# An antibody Fv against a NIPSNAP family protein

## The target and its site

The target is a NIPSNAP family protein from Gordonia jinghuaiqii, or possibly one domain of it. Its site centres on a helical stretch, flanked by another helix, a loop and nearby strands. Every structure and binding outcome here is a computer prediction, not a measurement.

Target sequence: MIFEIRDYVAVPGKLPALISLFNEVSKPLMGKHELELVTAGMTCIGEDAFNGISYTIRFADLGDLDAKWSAFLSDPVWVTELAARTADGPIVGKMTRRVFDETPFGTIA

Starting Fv: VH: QVQLQQSGPELVRPGVSVKISCKGSGYTFTSKNMHWVKQSHAESLEWIGVINPYYGQTNYNQKFKDKATMTVDISSSTAYLELARLTSEDSAIYYCARSLTKGKVFDYWGQGTLVTVSS VL: DIVMTQTPKFLLVSAGDKVTITCKASQSIYDFATWYQQKPGQSPKLLIYYADKRYAGVPDRFTGSGYGTDFTFTISTVQAEDLAVYFCQQSRGDTPTFGGGTKVEIK

The predicted pose of the binder on its target:
């Protein structure tokens, strides 16, 4: 099993739009395309506090990650809603991603 | 062959609680979320909530948050719905349902458990 | 919560007739509409999901369509065994909600 953490920093003033995009479009599509959302949160302490979100998705392996993101990104709902919501400019200022392998640690109970 | 087998009918007095079971078979129980749905009459279906049997995480319809408690026993592949402080408005058929995807599309349903709250 | 308004409430039809049932969502649910069949004394069965996708084993006389707020479910040539209550459901929101149901009876 692997985990992908995605960290997003909103364009100044656009955090509500980023949260709306995630809640209204990304979450339902993650369900549809089997992207297993493990956690989601807004940055409360640290760099970019109250201007960023982070979420974690679990995958079987990198092939699974690629297949599921490809299906998500090609969904007409995603293409259409992203275009509409970014018509007046970008929402995301910065995005970073990291992929973790849980195997060296076993089950953390 | 996927099967969801629910516990039998319950006839109870107002003010008590009831615990309904749903045993899943024919699939990996922890791989799919389990949902509960109330049917008060032929035309009234209401989603109660969902439990992730792998993580134990729950999410409830706000309407049922103080009424319903969902749990699982992984070792027996069984989900439970407990209904507290029953009134006549809780008389209904209660279904467990498995989601087809990580979305909320229900491909297999239990046979239903009739709960009757008599005065 | 997203409200699903389902019409009609009741249909009395003859075998071979076309049945059309509609659901209107109170806000866009994109293509996140699902249709279930509940025969007398049975639990619901999945027929259509994501507006137009037929579940495995469902006869091709059952179809769905729509996007946004307006959704249609059709039985092209109704058969005696199609006597049931039909429900729409939205799955876009965190709380899935159901339409009020349509009872289909065969003369």
């Amino acid at each position: 099993m692997i985990f992908e953490i995605r960290d997003y920093v909103a364009v100044p003033g656009k955090l509500p739009a980023l949260i709306s995009l995630f809640n209204e479009v990304s979450k339902p599509l993650m369900g549809k395309h089997e992207l297993e959302l493990v956690t989601a949160g807004m940055t409360c302490i640290g760099e970019d506090a109250f201007n960023g979100i982070s979420y974690t998705i679990r995958f079987a392996d990198l092939g699974d990650l690629d297949a599921k993101w490809s299906a998500f990104l090609s969904d007409p709902v995603w293409v259409t809603e992203l275009a509409a919501r970014t018509a007046d400019g970008p929402i995301v200022g910065k995005m970073t991603r990291r992929v973790f392998d849980e195997t060296p640690f076993g089950t953390i109970a | 062959q996927v099967q969801l087998q629910q516990s039998g009918p319950e006839l109870v007095r107002p003010g008590v609680s009831v615990k309904i079971s749903c045993k899943g078979s024919g699939y990996t129980f922890t791989s799919k979320n389990m949902h509960w749905v109330k049917q008060s009459h032929a035309e009234s279906l209401e989603w109660i909530g969902v439990i992730n049997p792998y993580y134990g995480q729950t999410n409830y319809n706000q309407k049922f948050k103080d009424k319903a408690t969902m749990t699982v026993d992984i070792s027996s592949s069984t989900a439970y719905l407990e209904l507290a402080r029953l009134t006549s408005e809780d008389s209904a058929i209660y279904y467990c349902a498995r989601s087809l995807t990580k979305g909320k599309v229900f491909d297999y349903w239990g046979q239903g458990t009739l709960v009757t709250v008599s005065s | 919560d997203i409200v699903m308004t389902q019409t009609p409430k009741f249909l009395l039809v003859s075998a071979g007739d076309k049945v059309t049932i509609t659901c209107k969502a109170s806000q866009s649910i994109y293509d996140f509409a699902t249709w279930y069949q509940q025969k007398p004394g049975q639990s619901p069965k999945l027929l259509i999901y994501y507006a137009d996708k037929r579940y495995a084993g469902v006869p091709d006389r059952f179809t769905g369509s729509g996007y946004g707020t307006d959704f249609t479910f059709t039985i092209s040539t109704v058969q005696a065994e199609d006597l049931a209550v039909y429900f729409c459901q939205q799955s876009r929101g965190d709380t899935p909600t159901f339409g009020g149901g349509t009872k289909v009876e065969i003369k």

Numbering runs sequentially along each chain. Binder residues carry VH or VL, and all others are the target's. Each candidate is compared with the baseline, the best design so far.

## CDR-H2 and CDR-L1

Q: Consider VH Tyr54→Arg in CDR-H2, where the tyrosine rests against Arg58. Does it raise, lower or preserve predicted binding?

A: It raises it, and this becomes the baseline. The arginine forms a salt bridge with Glu36, though it also sits near the like-charged Arg58. A more polar side chain probably suits this charged patch.

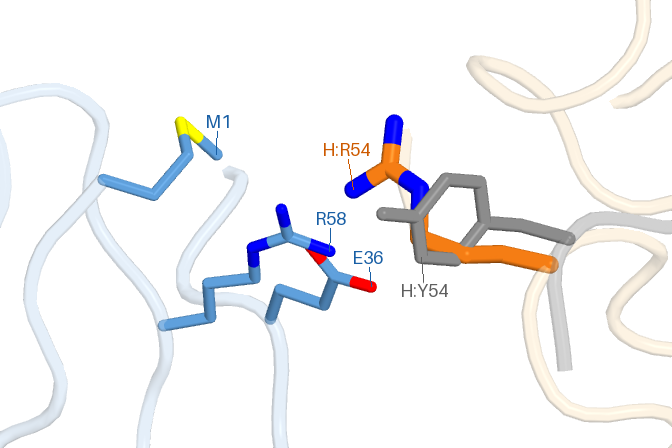
VH Tyr54→Arg near Met1, Glu36 and Arg58, with the old side chain gray, the new one orange and target residues blue. These views use one predicted model apiece and draw its polar contacts as dashes; a bond that most other predictions lack is treated as absent in the text.

Q: VL Tyr30, in CDR-L1, hydrogen-bonds to the Glu24 backbone and lies against Val77 and Glu81. Is VL Tyr30→Asp worth pursuing?

A: No, it is predicted to bind worse. Of those contacts, aspartate keeps only Val77, and VH Lys102 also loses its hold on Gly31. The short side chain probably cannot span the two helices.

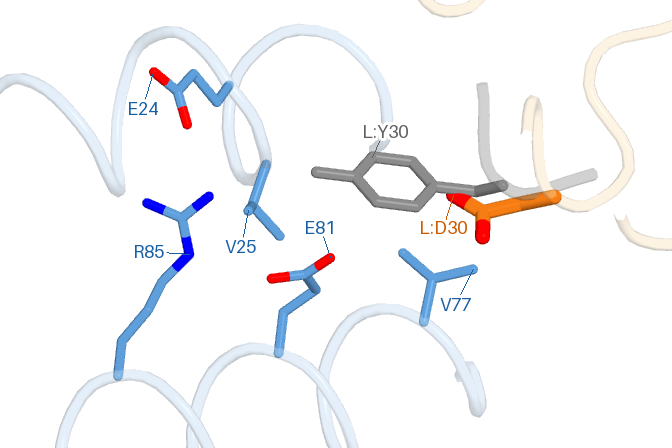
VL Tyr30→Asp with Glu24, Val77 and Glu81.

Q: Does VL Tyr30→Gln, at the same spot between Glu24 and Val77, make a better binder than the baseline?

A: No, a far poorer one in the prediction, with no reliable docking arrangement. Glutamine can hydrogen-bond, so the missing ring may be what matters.

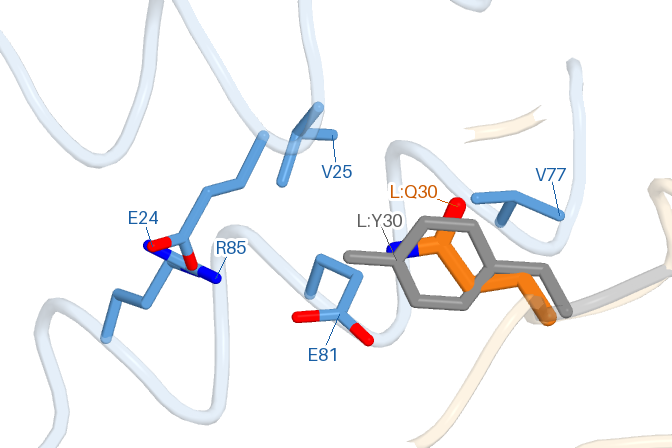
VL Tyr30→Gln with Glu24, Val77 and Glu81.

## CDR-H3 and CDR-L1

Q: VH Gly103, in CDR-H3, makes a backbone-to-backbone hydrogen bond with Gly31. Would binding be better or worse after VH Gly103→Leu?

A: Far worse, by prediction. Leucine touches Pro28 and Lys32, but both this position and VH Thr101 lose their bonds to Gly31. The added bulk probably prevents the backbones from meeting.

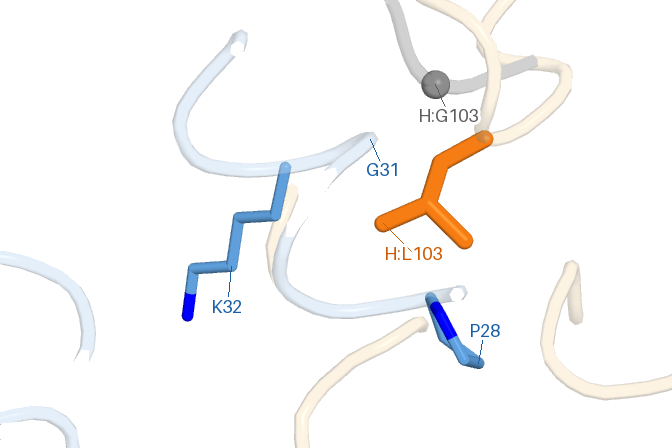
VH Gly103→Leu with Pro28, Gly31 and Lys32.

Q: Consider VL Tyr30→Arg, replacing the tyrosine that touches Glu24, Val77 and Glu81. What happens to predicted binding?

A: It falls sharply, and the binder finds no convincing placement. Even beside two glutamates, a positive charge apparently cannot replace the ring and its hydroxyl.

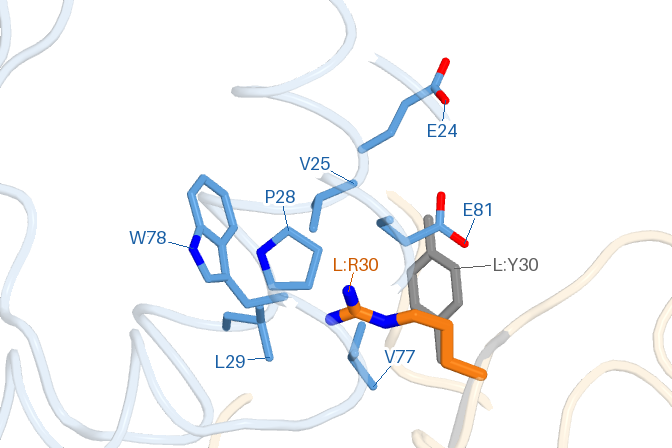
VL Tyr30→Arg laid onto the earlier design's pose, with Glu24, Val77 and Glu81.

## The heavy-chain loops

Q: VH Arg54 pairs with Glu36 and lies close to Arg58. Is VH Arg54→Asn worth pursuing?

A: Not for binding, which is predicted to stay about the same, so arginine remains. Asparagine makes no lasting target contact. Perhaps losing the repulsion offsets losing the salt bridge.

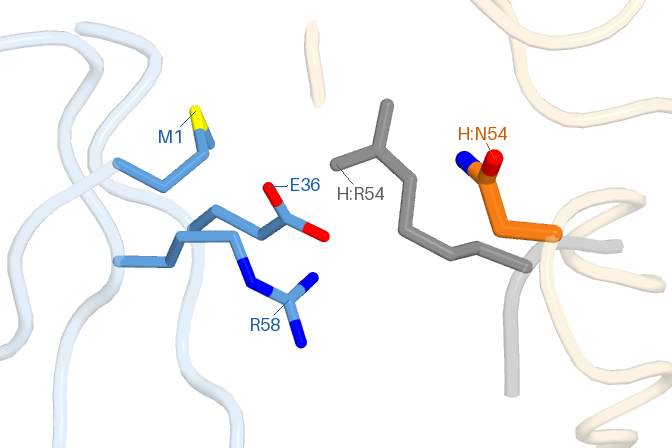
VH Arg54→Asn with Met1, Glu36 and Arg58.

Q: VH Thr101, in CDR-H3, hydrogen-bonds to the Gly31 backbone and touches Glu34. Does VH Thr101→Tyr beat the baseline?

A: No, it is expected to be a poorer binder. Tyrosine still touches Glu34, but the hydrogen bond goes, as do the contacts of VH Lys102 with Gly31. The large ring probably displaces the loop.

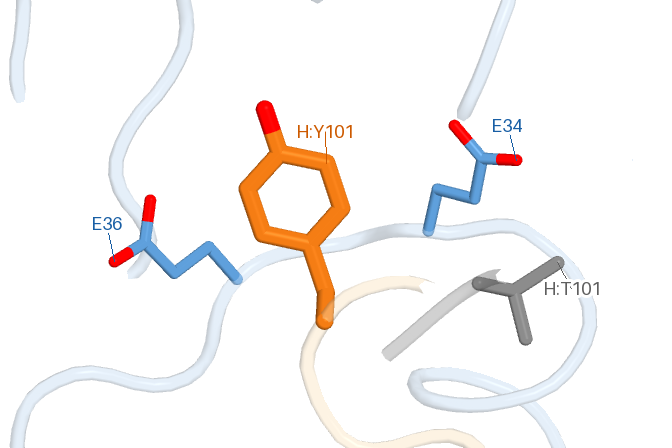
VH Thr101→Tyr with Glu34 and Glu36, the old binder laid onto the new pose.

Q: VH Tyr55, in CDR-H2, hydrogen-bonds to Arg58. Would binding be better or worse after VH Tyr55→Phe?

A: Neither: it should be similar, and tyrosine stays. Phenylalanine rests against Arg58, as aromatic rings often do with arginine, suggesting that the hydroxyl is dispensable.

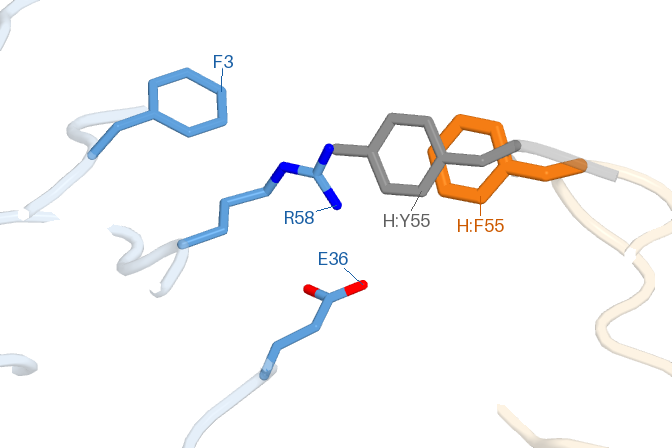
VH Tyr55→Phe with Phe3, Glu36 and Arg58.

## CDR-L3 and CDR-H2

Q: Consider VL Arg92→Phe in CDR-L3, where arginine only grazes Glu24 and Pro28. Does predicted binding rise, fall or hold?

A: It falls. The ring settles against both residues, while VL Tyr30 trades its bond to the Glu24 backbone for one to Glu81. A nonpolar ring may suit the acidic Glu24 poorly, despite the closer contact.

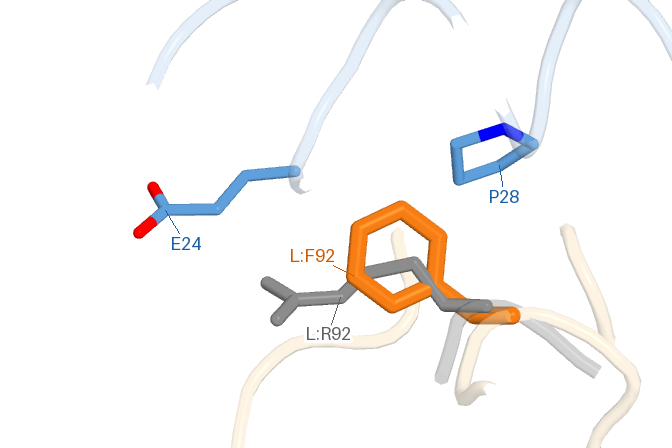
VL Arg92→Phe with Glu24 and Pro28.

Q: Is VH Arg54→Ile, at the position between Glu36 and Arg58, worth pursuing?

A: No, its computed binding is worse. Like asparagine, isoleucine makes no steady contact, so contacts alone cannot explain the difference. This charged neighbourhood may simply prefer a polar residue.

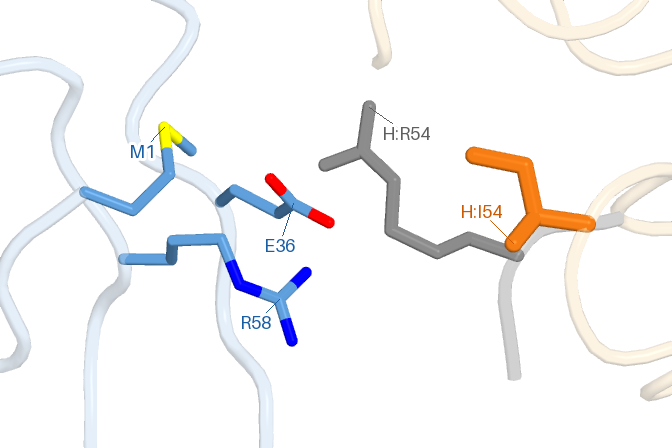
VH Arg54→Ile with Met1, Glu36 and Arg58.

Q: Does VL Arg92→Pro, replacing that light touch on Glu24 and Pro28, give a better binder?

A: No, the predicted binding is much poorer. Proline meets Pro28 but not Glu24, and VH Lys102 no longer lies against Glu34. Proline's rigid backbone may distort CDR-L3.

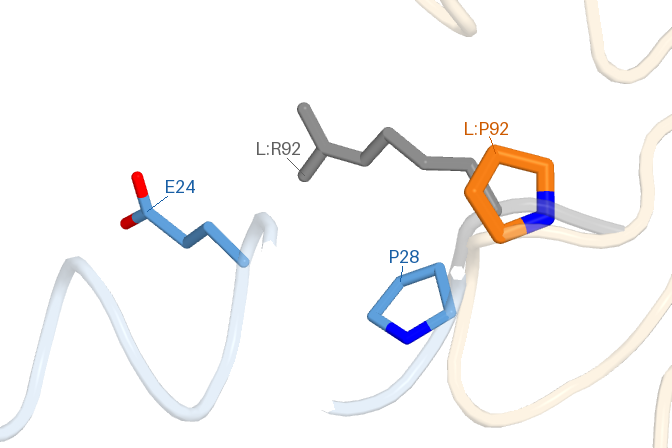
VL Arg92→Pro with Glu24 and Pro28.

## CDR-L2 and Lys32

Q: VL Tyr50, in CDR-L2, lies against Lys32. Would binding be better or worse after VL Tyr50→Gly?

A: Far worse, it appears: the prediction gives no dependable complex. Glycine leaves nothing to cover the lysine's long side chain, which probably removes a key support.

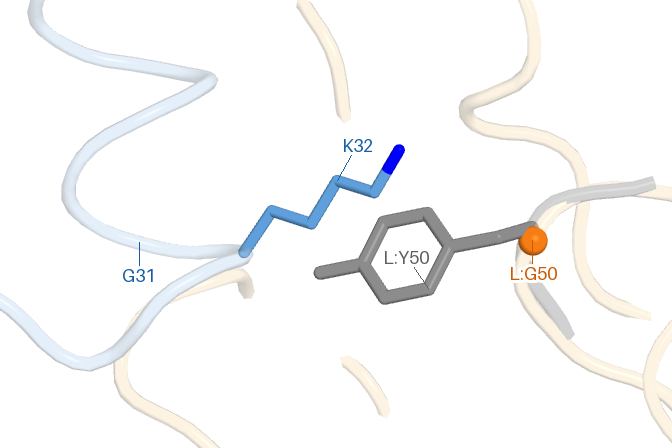
VL Tyr50→Gly with Gly31 and Lys32.

Q: Consider VL Tyr50→Pro at the same contact with Lys32. How does predicted binding respond?

A: It drops steeply, again without a trustworthy placement. Proline has no aromatic face to offer and may also strain the loop.

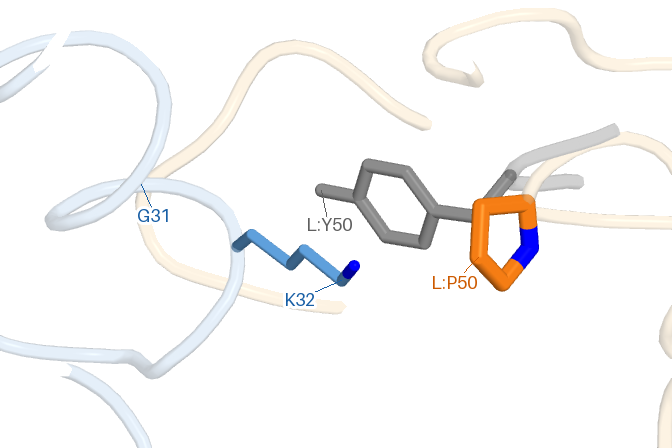
VL Tyr50→Pro with Gly31 and Lys32.

Q: Is VL Tyr50→Asn, putting an amide beside Lys32, worth pursuing?

A: No, it is predicted to bind far worse. Asparagine only brushes Lys32, and VL Tyr30 loses its bond to Glu24. All three swaps suggest that this position needs a broad ring.

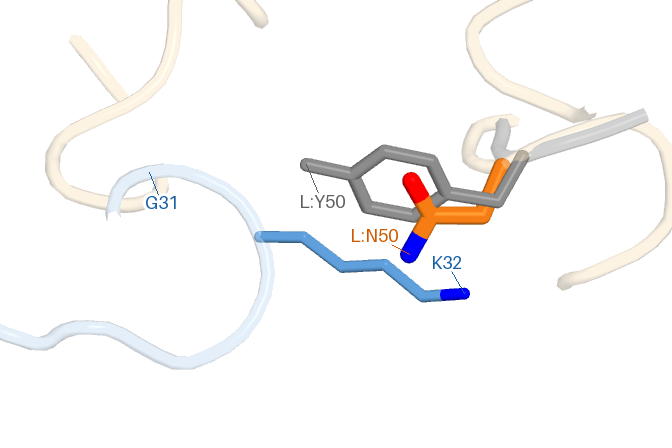
VL Tyr50→Asn with Gly31 and Lys32.

## CDR-L3 and CDR-H3

Q: With VL Arg92 making only glancing contact with Glu24 and Pro28, does VL Arg92→Lys improve on the baseline?

A: Yes, it is the better predicted binder and becomes the baseline. Lysine lies against both residues and forms a salt bridge with Glu24, while VH Asn52 gains a hydrogen bond to Glu36. Its slimmer tip probably places the charge better.

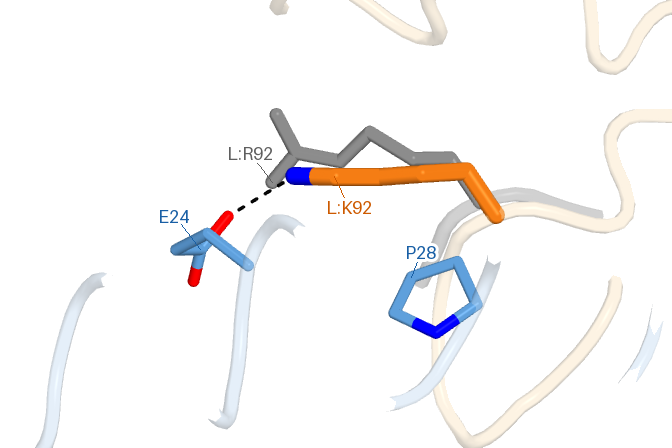
VL Arg92→Lys with Glu24 and Pro28.

Q: VH Thr101 still bonds to the Gly31 backbone and touches Glu34. Would binding be better or worse after VH Thr101→Asn?

A: Better, by prediction, and the swap is kept. Asparagine hydrogen-bonds to the Lys32 backbone instead and rests against Lys32 and Glu34. Unlike tyrosine, it seems compact enough to add contact without disturbing the loop.

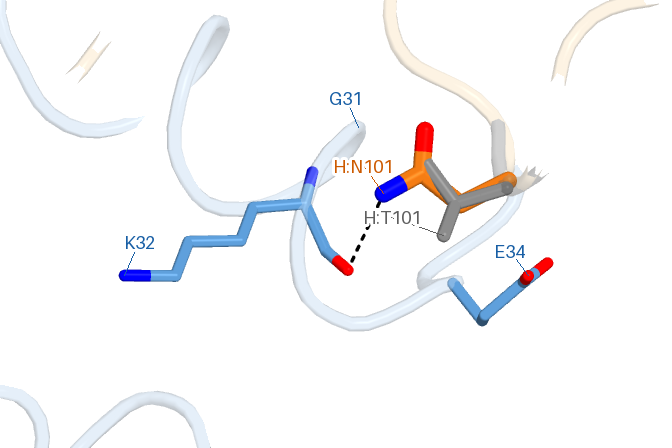
VH Thr101→Asn with Gly31, Lys32 and Glu34.

## What the target wants

The best design combines VH Tyr54→Arg, VH Thr101→Asn and VL Arg92→Lys. Its interface is modelled with confidence, and its predicted binding is far better than at the start.

Final Fv: VH: QVQLQQSGPELVRPGVSVKISCKGSGYTFTSKNMHWVKQSHAESLEWIGVINPRYGQTNYNQKFKDKATMTVDISSSTAYLELARLTSEDSAIYYCARSLNKGKVFDYWGQGTLVTVSS VL: DIVMTQTPKFLLVSAGDKVTITCKASQSIYDFATWYQQKPGQSPKLLIYYADKRYAGVPDRFTGSGYGTDFTFTISTVQAEDLAVYFCQQSKGDTPTFGGGTKVEIK

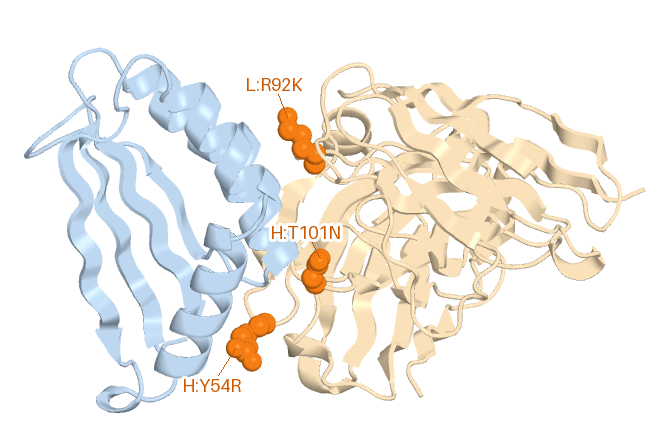
The whole final complex, with the target pale blue, the binder pale orange and the changed side chains as orange spheres.

The predictions favor tyrosines at VL 30, spanning two helices, and VL 50, covering Lys32. They favor a close CDR-H3 approach, with a small amide at VH 101 and the backbones of VH Lys102 and VH Gly103 bonded to Gly31. Lysine suits VL 92, opposite Glu24. VL Asp31 and VL Asp94 pair with Lys32 and Lys27, and VL Phe32 covers Pro28 and Leu29, though these three are untested.

CDR-H2 is more forgiving. Tyrosine or phenylalanine serves at VH 55, and arginine or asparagine at VH 54, whose salt bridge is absent from the final model.

The predictions disfavor removing the rings at VL 30 or VL 50, adding a bulky side chain at VH 101 or VH 103, and placing nonpolar residues at VH 54 or VL 92.